# Nanobody substitutions against a Bacteroidales amidase

The target was N-acetylmuramoyl-L-alanine amidase from Bacteroidales.

Target sequence: MRPTDIRYIVVHCSATRASQSYSPEALERDHRARGFRSAGYHFYIRRSGAIIPLRPLEQIGAHARGYNRSSYGVCYEGGLDEAGRPADTRTAEQRTALRQLLEHLHTLAPQATILGHRDLSPDRNGDGRITPDEWIKLCPCFDAQREYHDISISPISHATE

Starting nanobody, numbered sequentially along the chain: DVQLVESGGGLVQAGGSLRLSCAASGFMFFAFNMYWGRQAPGKGREWVSGINQDGSRTAYASSVKGRFTISRDNAKNTLYLQMNNLKPEDTALYYCARTLGFELVRSVDDFDHWGQGTQVTVSS

Structure prediction before any mutation:
């Protein structure tokens, strides 16, 4: 992929509880067990805010069916409360790291819109209930499109020299 | 564009010291494991040393352990290699590199980007 091919920067969560450590190694193993060459995301953000590069930006990801060829994939560790329900579990460190990373990626691909995984798969039944098949449509368990809209419409990149 | 620009190479007598620098730009340097590799004339690339994102873990090839020290300054986007007690067999083009993932790798085949390098020549 070239930066000019990128239309979206898609935010995901790992669908894990705060009490559950989901290491980059475990994520890589799980994706390989599903038949991927490597982790499907380009970046992974630990609860500590550590930004872990997983896949080269030049490579097509495996994170959003139908959108992989035109998007960067970013995943944060979390997305479930301790009862296993969808929740915005982002730590303060993750919020800072996400914004920093998304600003950088938008500088590389200024035409890209930042959105959540759920924004690619709108609720088809319209009843508001979440079925097991709709769980990935809650990802990343916060409104990324609204939260990062200021980055998406920015005419001036935050690129550092 | 990812750029890695090495400097500090040169000619030094055996037993001498050099400090290499690698200036990084075009990516979030603090998020990446960083490495030094080298290539002697007529030989393949050799893994030399690696350092994790915050510098808390380091690794060295057995041929340089105890003589070379890798370090990084994330505020300056710079990687370093302090080379002490240099030997003629250390003569090579030295380059810095990065990988993806969280684990330190020990193979040059895993590098996803590397610089042009700086020449180190150790005379006997």

All structures and effects on binding came from computed models of the complex and assessments of their interfaces, not from experiments.

## Trial 1: T99I

Binder Thr99, in CDR3, only grazed target Pro53 and was changed to isoleucine. The modelled interaction became much weaker, and the starting design remained the parent sequence. The variant could not be placed reliably on the target. Such a marginal contact does not explain the loss, but threonine may have supported the shape of CDR3.

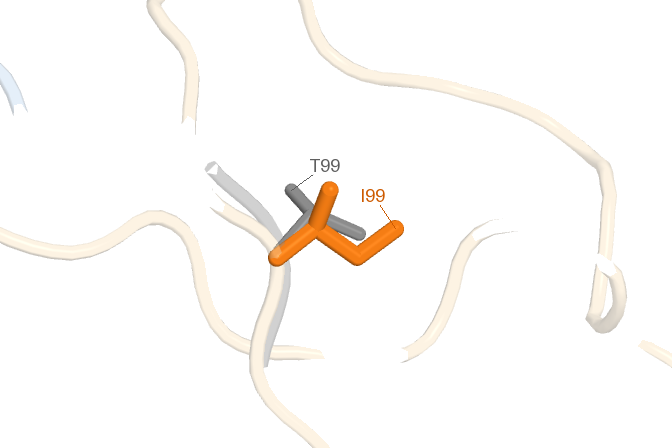
T99I is overlaid on the parent's pose, with the old side chain gray and the new one orange; target residues, blue in close-ups, are too distant to appear here. Dashes in these pictures mark polar contacts in a single prediction; only those that persist from model to model count as bonds in the text.

## Trial 2: G101S

Serine replaced binder Gly101, whose backbone formed a hydrogen bond with the backbone of target Pro53. The substitution was predicted to weaken binding greatly and was dropped. No dependable binding mode emerged. Backbone pairing brings two chains close together, so even a small side chain may have crowded the target strand or disfavored the required loop conformation.

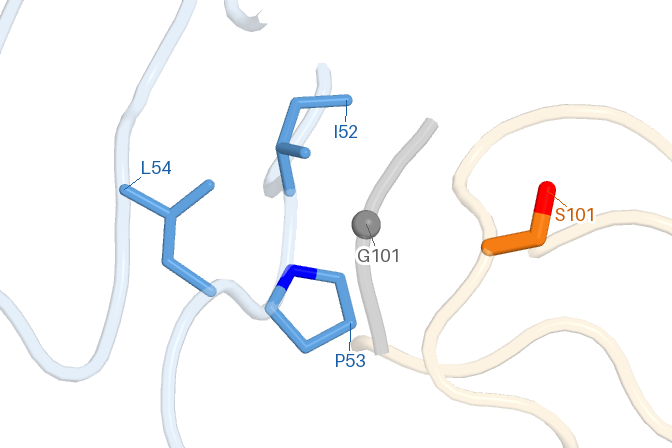
G101S is shown with target Ile52, Pro53 and Leu54.

## Trial 3: F32H

In CDR1, binder Phe32 rested against target Pro53 and was exchanged for histidine. This variant was expected to be a weaker binder, so phenylalanine stayed. The model left the nanobody's position uncertain. Proline rings often stack well on aromatic faces, and the smaller, more polar histidine was probably a poorer partner.

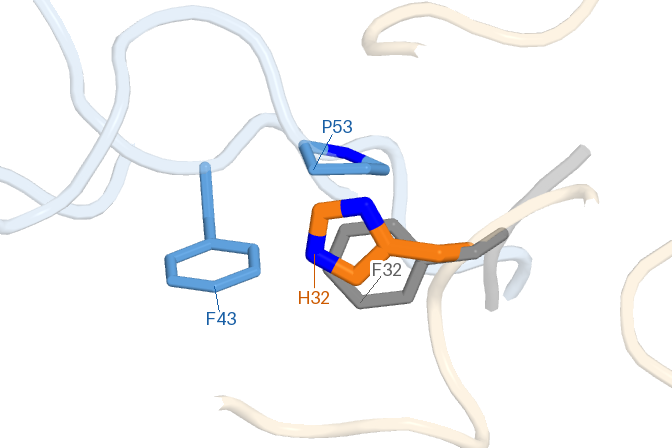
F32H appears beside target Phe43 and Pro53.

## Trial 4: F102K

Binder Phe102, a CDR3 residue lying against target Pro24 and Ile52, became lysine. Predicted binding was essentially unchanged, and the parent sequence was retained. Lys102 still touched target Ile52, but no longer packed against Pro24, and it brought a positive charge near target Arg46. Tolerance of so different a residue suggested that the aromatic ring offered little net benefit.

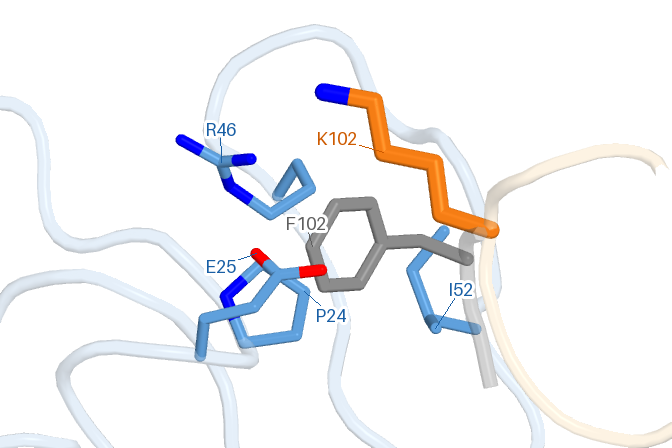
F102K is drawn with target Pro24, Glu25, Arg46 and Ile52.

## Trial 5: F32Y

Tyrosine took the place of binder Phe32, adding a hydroxyl to the ring that contacted target Pro53. The modelled interface improved, and F32Y entered the parent sequence. Tyr32 kept the proline contact, while binder Glu103 gained contact with the like-charged target Glu25. These contacts do not clearly explain the gain. Unlike histidine, tyrosine preserves the six-membered ring, and its hydroxyl may have suited a partly exposed position.

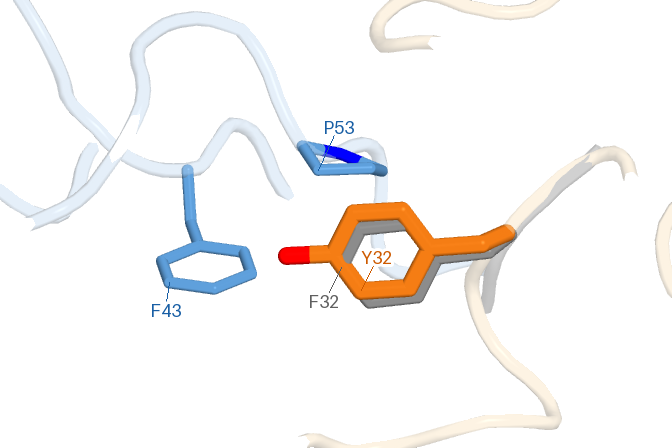
F32Y is shown next to target Phe43 and Pro53.

## Trial 6: T99R

Binder Thr99, still at the fringe of target Pro53, was changed to arginine. The substitution was expected to reduce affinity and was not kept. The prediction did not settle on a convincing complex. Since both a hydrophobic and a charged replacement had fared poorly, the loop probably depended on threonine's small size or its hydroxyl.

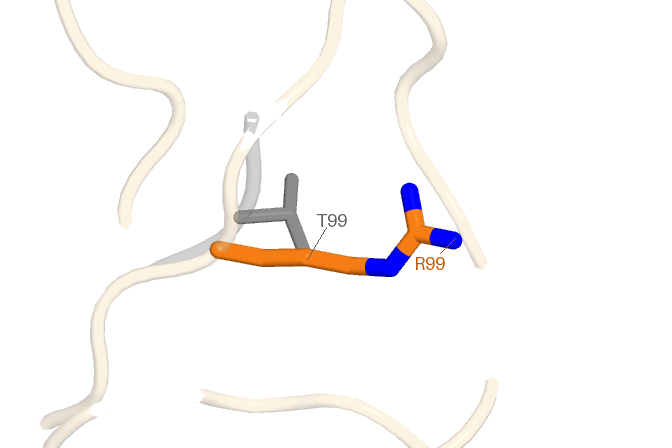
T99R is shown with no target residue near enough to draw.

## Trial 7: M28Y

Binder Met28, in CDR1, lay along a target helix at Gln100, Leu101 and His104. With tyrosine in its place, the modelled interface deteriorated sharply, and methionine was retained. No trustworthy contacts could be assigned to the variant. Methionine can bend to follow a surface, whereas a broad, rigid ring may not have fitted against this helix.

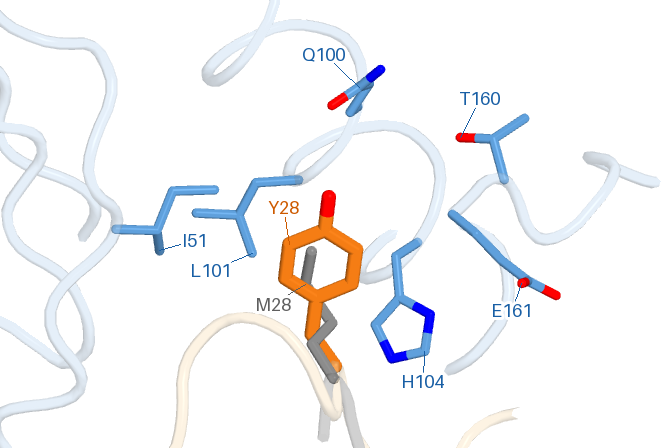
M28Y appears with nearby target residues, including Ile51, Gln100, Leu101 and His104.

## Trial 8: L100D

Aspartate replaced binder Leu100, the CDR3 residue nestled against target Pro53, Leu54, Arg55 and Pro56. The result was expected to be a far weaker binder and was set aside. Its placement on the target was unreliable. Although target Arg55 might seem to invite an acid, leucine probably covered mostly nonpolar surface, where stripping water from a carboxylate would be costly.

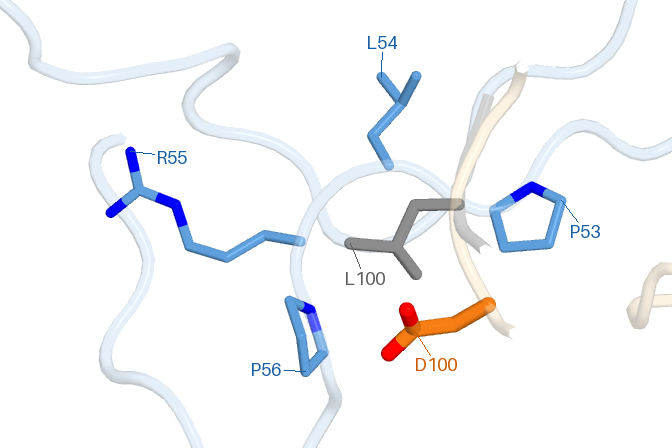
L100D is drawn against target Pro53, Leu54, Arg55 and Pro56.

## Trial 9: G101S

Binder Gly101, hydrogen-bonded through its backbone to target Pro53, was changed to serine in the parent sequence that now carried Tyr32. The modelled interaction again became much weaker, so glycine stayed. Once more, no credible complex formed in the prediction. The same result in both backgrounds supported the inference that this backbone pairing needed glycine's small size or conformational freedom.

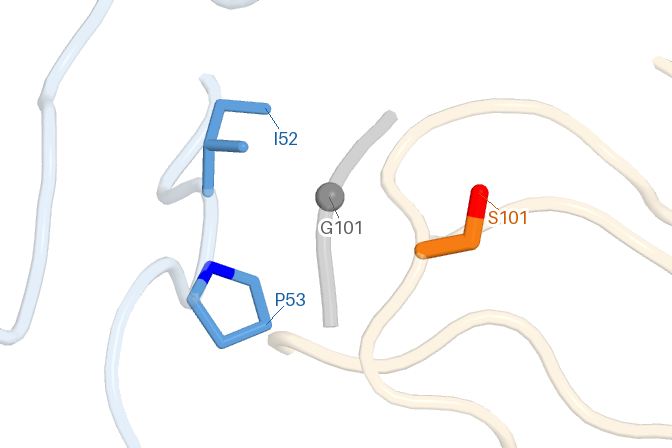
G101S appears alongside target Ile52 and Pro53.

## Trial 10: F102G

Changing binder Phe102 to glycine removed the side chain that contacted target Pro24 and Ile52. This was predicted to strengthen binding, and F102G joined F32Y in the parent sequence. Gly102 only skimmed target Pro24, Glu25 and Ile52, and binder Met28 lost its contact with target Gln100, so added packing was not the explanation. Glycine may have let CDR3 adopt a less strained conformation than either phenylalanine or lysine allowed.

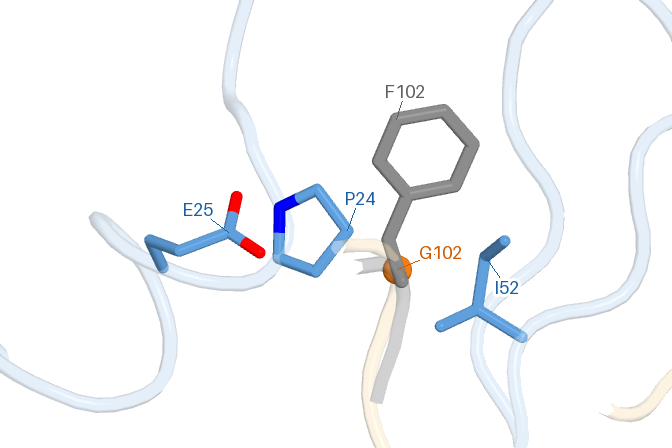
F102G is shown with target Pro24, Glu25 and Ile52.

## Trial 11: L100Y

Binder Leu100, which covered the target segment from Pro53 to Pro56, became tyrosine. A large reduction in affinity was expected, and leucine was kept. The model could not locate the variant on the target with any certainty. Together with L100D, this suggested that the site selected for both shape and nonpolar character, with tyrosine probably too long and rigid.

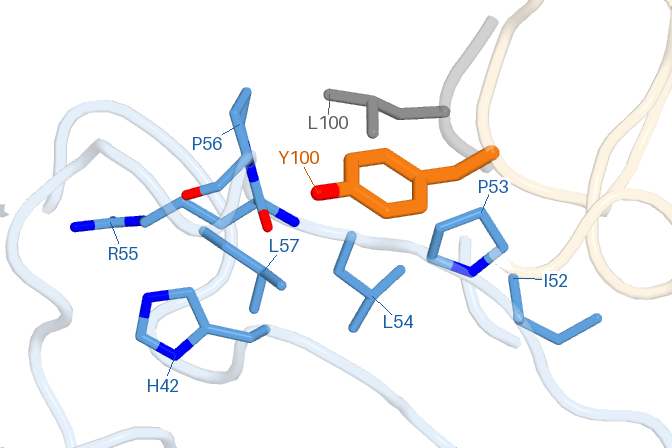
L100Y is overlaid on the parent's pose, with target His42 and the stretch from Ile52 to Leu57.

## Trial 12: M28P

Proline replaced binder Met28, which at this stage touched target Phe43, Leu101 and His104. The modelled interaction grew stronger, and M28P was carried forward with F32Y+F102G. Pro28 kept the same partners, while its neighbors gained new ones: the backbone of binder Phe27 hydrogen-bonded to target His104, and binder Phe30 reached target Leu101 and His104. Binder Glu103 also lost its close approach to target Glu25, possibly easing repulsion. Proline restricts backbone motion, so it may have held CDR1 in a shape that matched the helix while supplying a compact nonpolar surface.

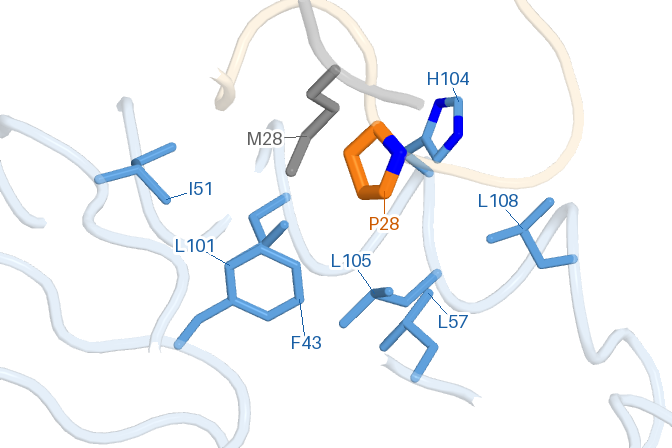
M28P is drawn among target Phe43, Ile51, Leu57, Leu101, His104, Leu105 and Leu108.

## Trial 13: P28H

Binder Pro28, seated against target Phe43, Leu101 and His104, was exchanged for histidine. Binding was predicted to weaken markedly, leaving the parent sequence unchanged. No reliable arrangement of the complex was found. Like tyrosine earlier, histidine probably brought too much rigid bulk and polarity to this largely hydrophobic patch, and it also lacked proline's backbone restraint.

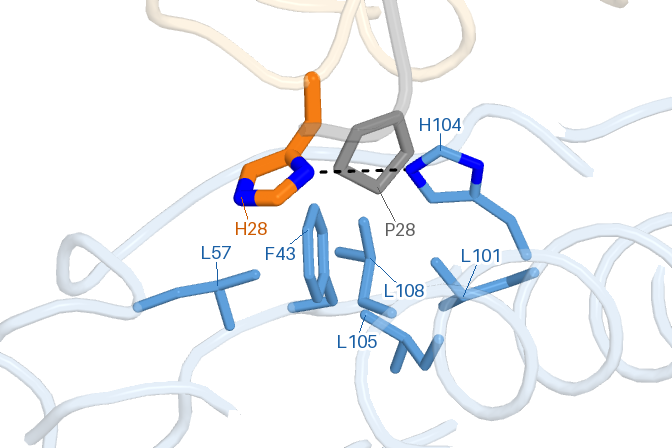
P28H appears with target Phe43, Leu57, Leu101, His104, Leu105 and Leu108.

## Trial 14: F30R

Binder Phe30 bridged Ile51 on a target strand and Gln100, Leu101 and His104 on the target helix. When it became arginine, the modelled interface deteriorated severely, and the substitution was discarded. The variant's binding geometry was unresolved. A flexible, charged side chain was probably a poor replacement for a hydrophobic ring between these two elements.

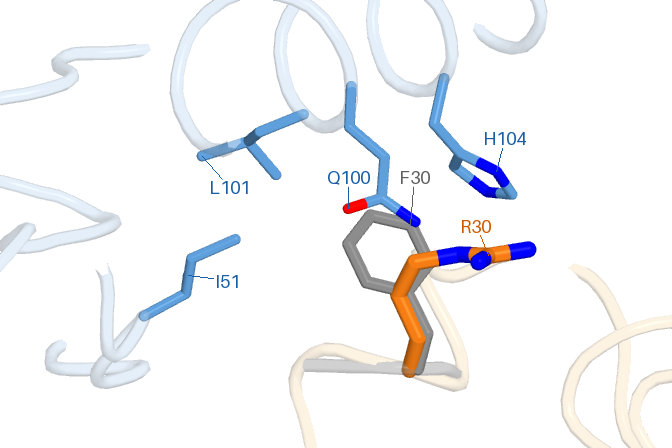
F30R is overlaid on the parent's pose beside target Ile51, Gln100, Leu101 and His104.

## Trial 15: F30L

Leucine replaced binder Phe30, whose ring contacted target Ile51, Gln100, Leu101 and His104. The variant was expected to be a weaker binder and was not carried forward. Leu30 retained only target His104 as a partner. The hydrogen bond from binder Phe27 to that histidine disappeared, as did the contact between binder Leu100 and target Arg55. Leucine was less damaging than arginine, but hydrophobicity alone seemed insufficient without the ring's reach.

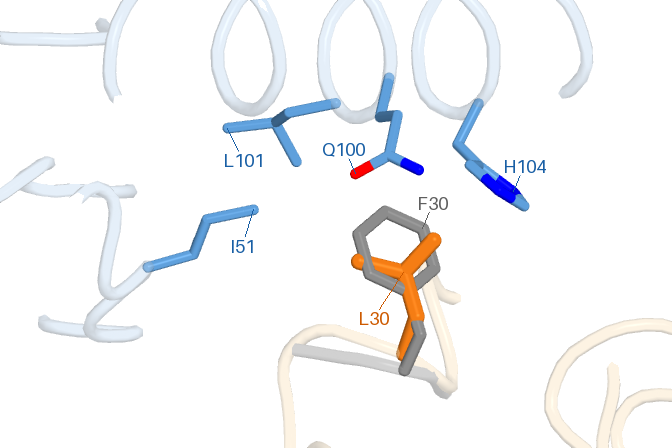
F30L is shown with target Ile51, Gln100, Leu101 and His104.

## Trial 16: P28I

Binder Pro28, in contact with target Phe43, Leu101 and His104, was changed to isoleucine. This substitution was expected to reduce affinity, so proline remained. Ile28 kept those partners and also reached target Leu105 and Leu108. However, binder Phe27 lost its hydrogen bond to target His104, and binder Phe30 lost contact with target Leu101. The arrangement of the whole loop apparently mattered more than extra packing by one side chain.

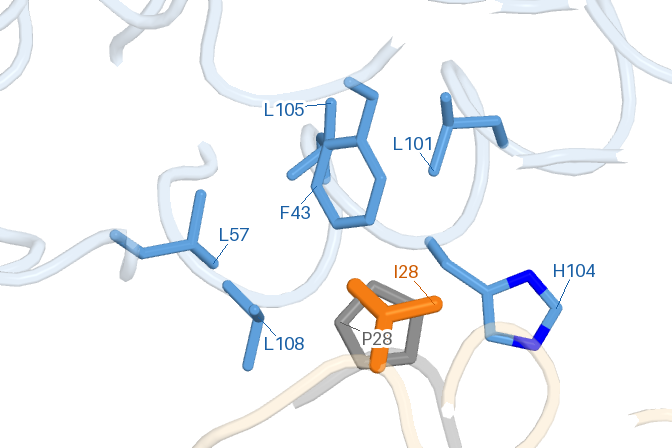
P28I is drawn among target Phe43, Leu57, Leu101, His104, Leu105 and Leu108.

## M28P+F32Y+F102G

The best design of the series combined M28P+F32Y+F102G. It was expected to be a much stronger binder than the starting nanobody, and its interface was modelled with confidence.

Final sequence: DVQLVESGGGLVQAGGSLRLSCAASGFPFFAYNMYWGRQAPGKGREWVSGINQDGSRTAYASSVKGRFTISRDNAKNTLYLQMNNLKPEDTALYYCARTLGGELVRSVDDFDHWGQGTQVTVSS

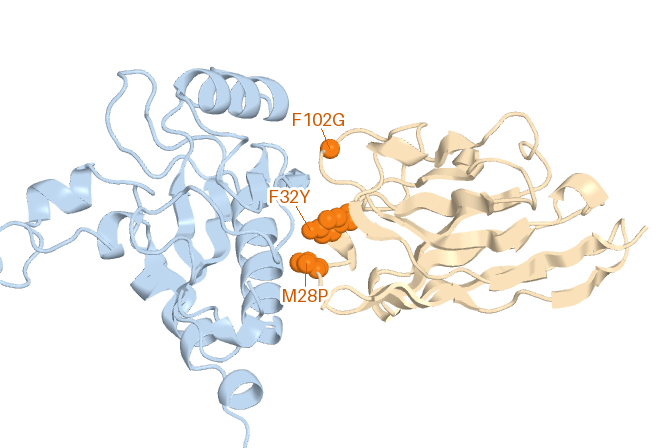
The whole complex shows the target in pale blue and the binder in pale orange, with the side chains changed by M28P+F32Y+F102G as orange spheres.

## What the predictions favor for this target

In CDR1, the predictions favored a compact nonpolar residue followed by aromatic rings. Proline fared best at binder position 28, against target Phe43, Leu101 and His104, and came with a hydrogen bond from the binder's Phe27 backbone to target His104. Binder position 30 favored phenylalanine, spanning the target's strand and helix. Position 32 favored tyrosine, which lay against target Phe43 and Pro53 in the final model. Binder Ala31 touched target Ile51, and binder Gln53 in CDR2 hydrogen-bonded to that residue's backbone, although neither was varied.

In CDR3, the models favored leucine at position 100 to cover target Pro53 through Pro56, and glycine at 101 for backbone pairing with target Pro53. Threonine at binder position 99 and glycine at 102 were preferred despite making little contact, probably because of their effects on loop shape.

The predictions argued against aromatic rings or isoleucine at binder position 28, arginine or leucine at 30, and histidine at 32. They also disfavored larger residues at 99, an acid or a bulky ring at 100, and even a side chain as small as serine at 101. Overall, they favored close-fitting hydrophobic side chains and intact backbone hydrogen bonds over simply adding contacts.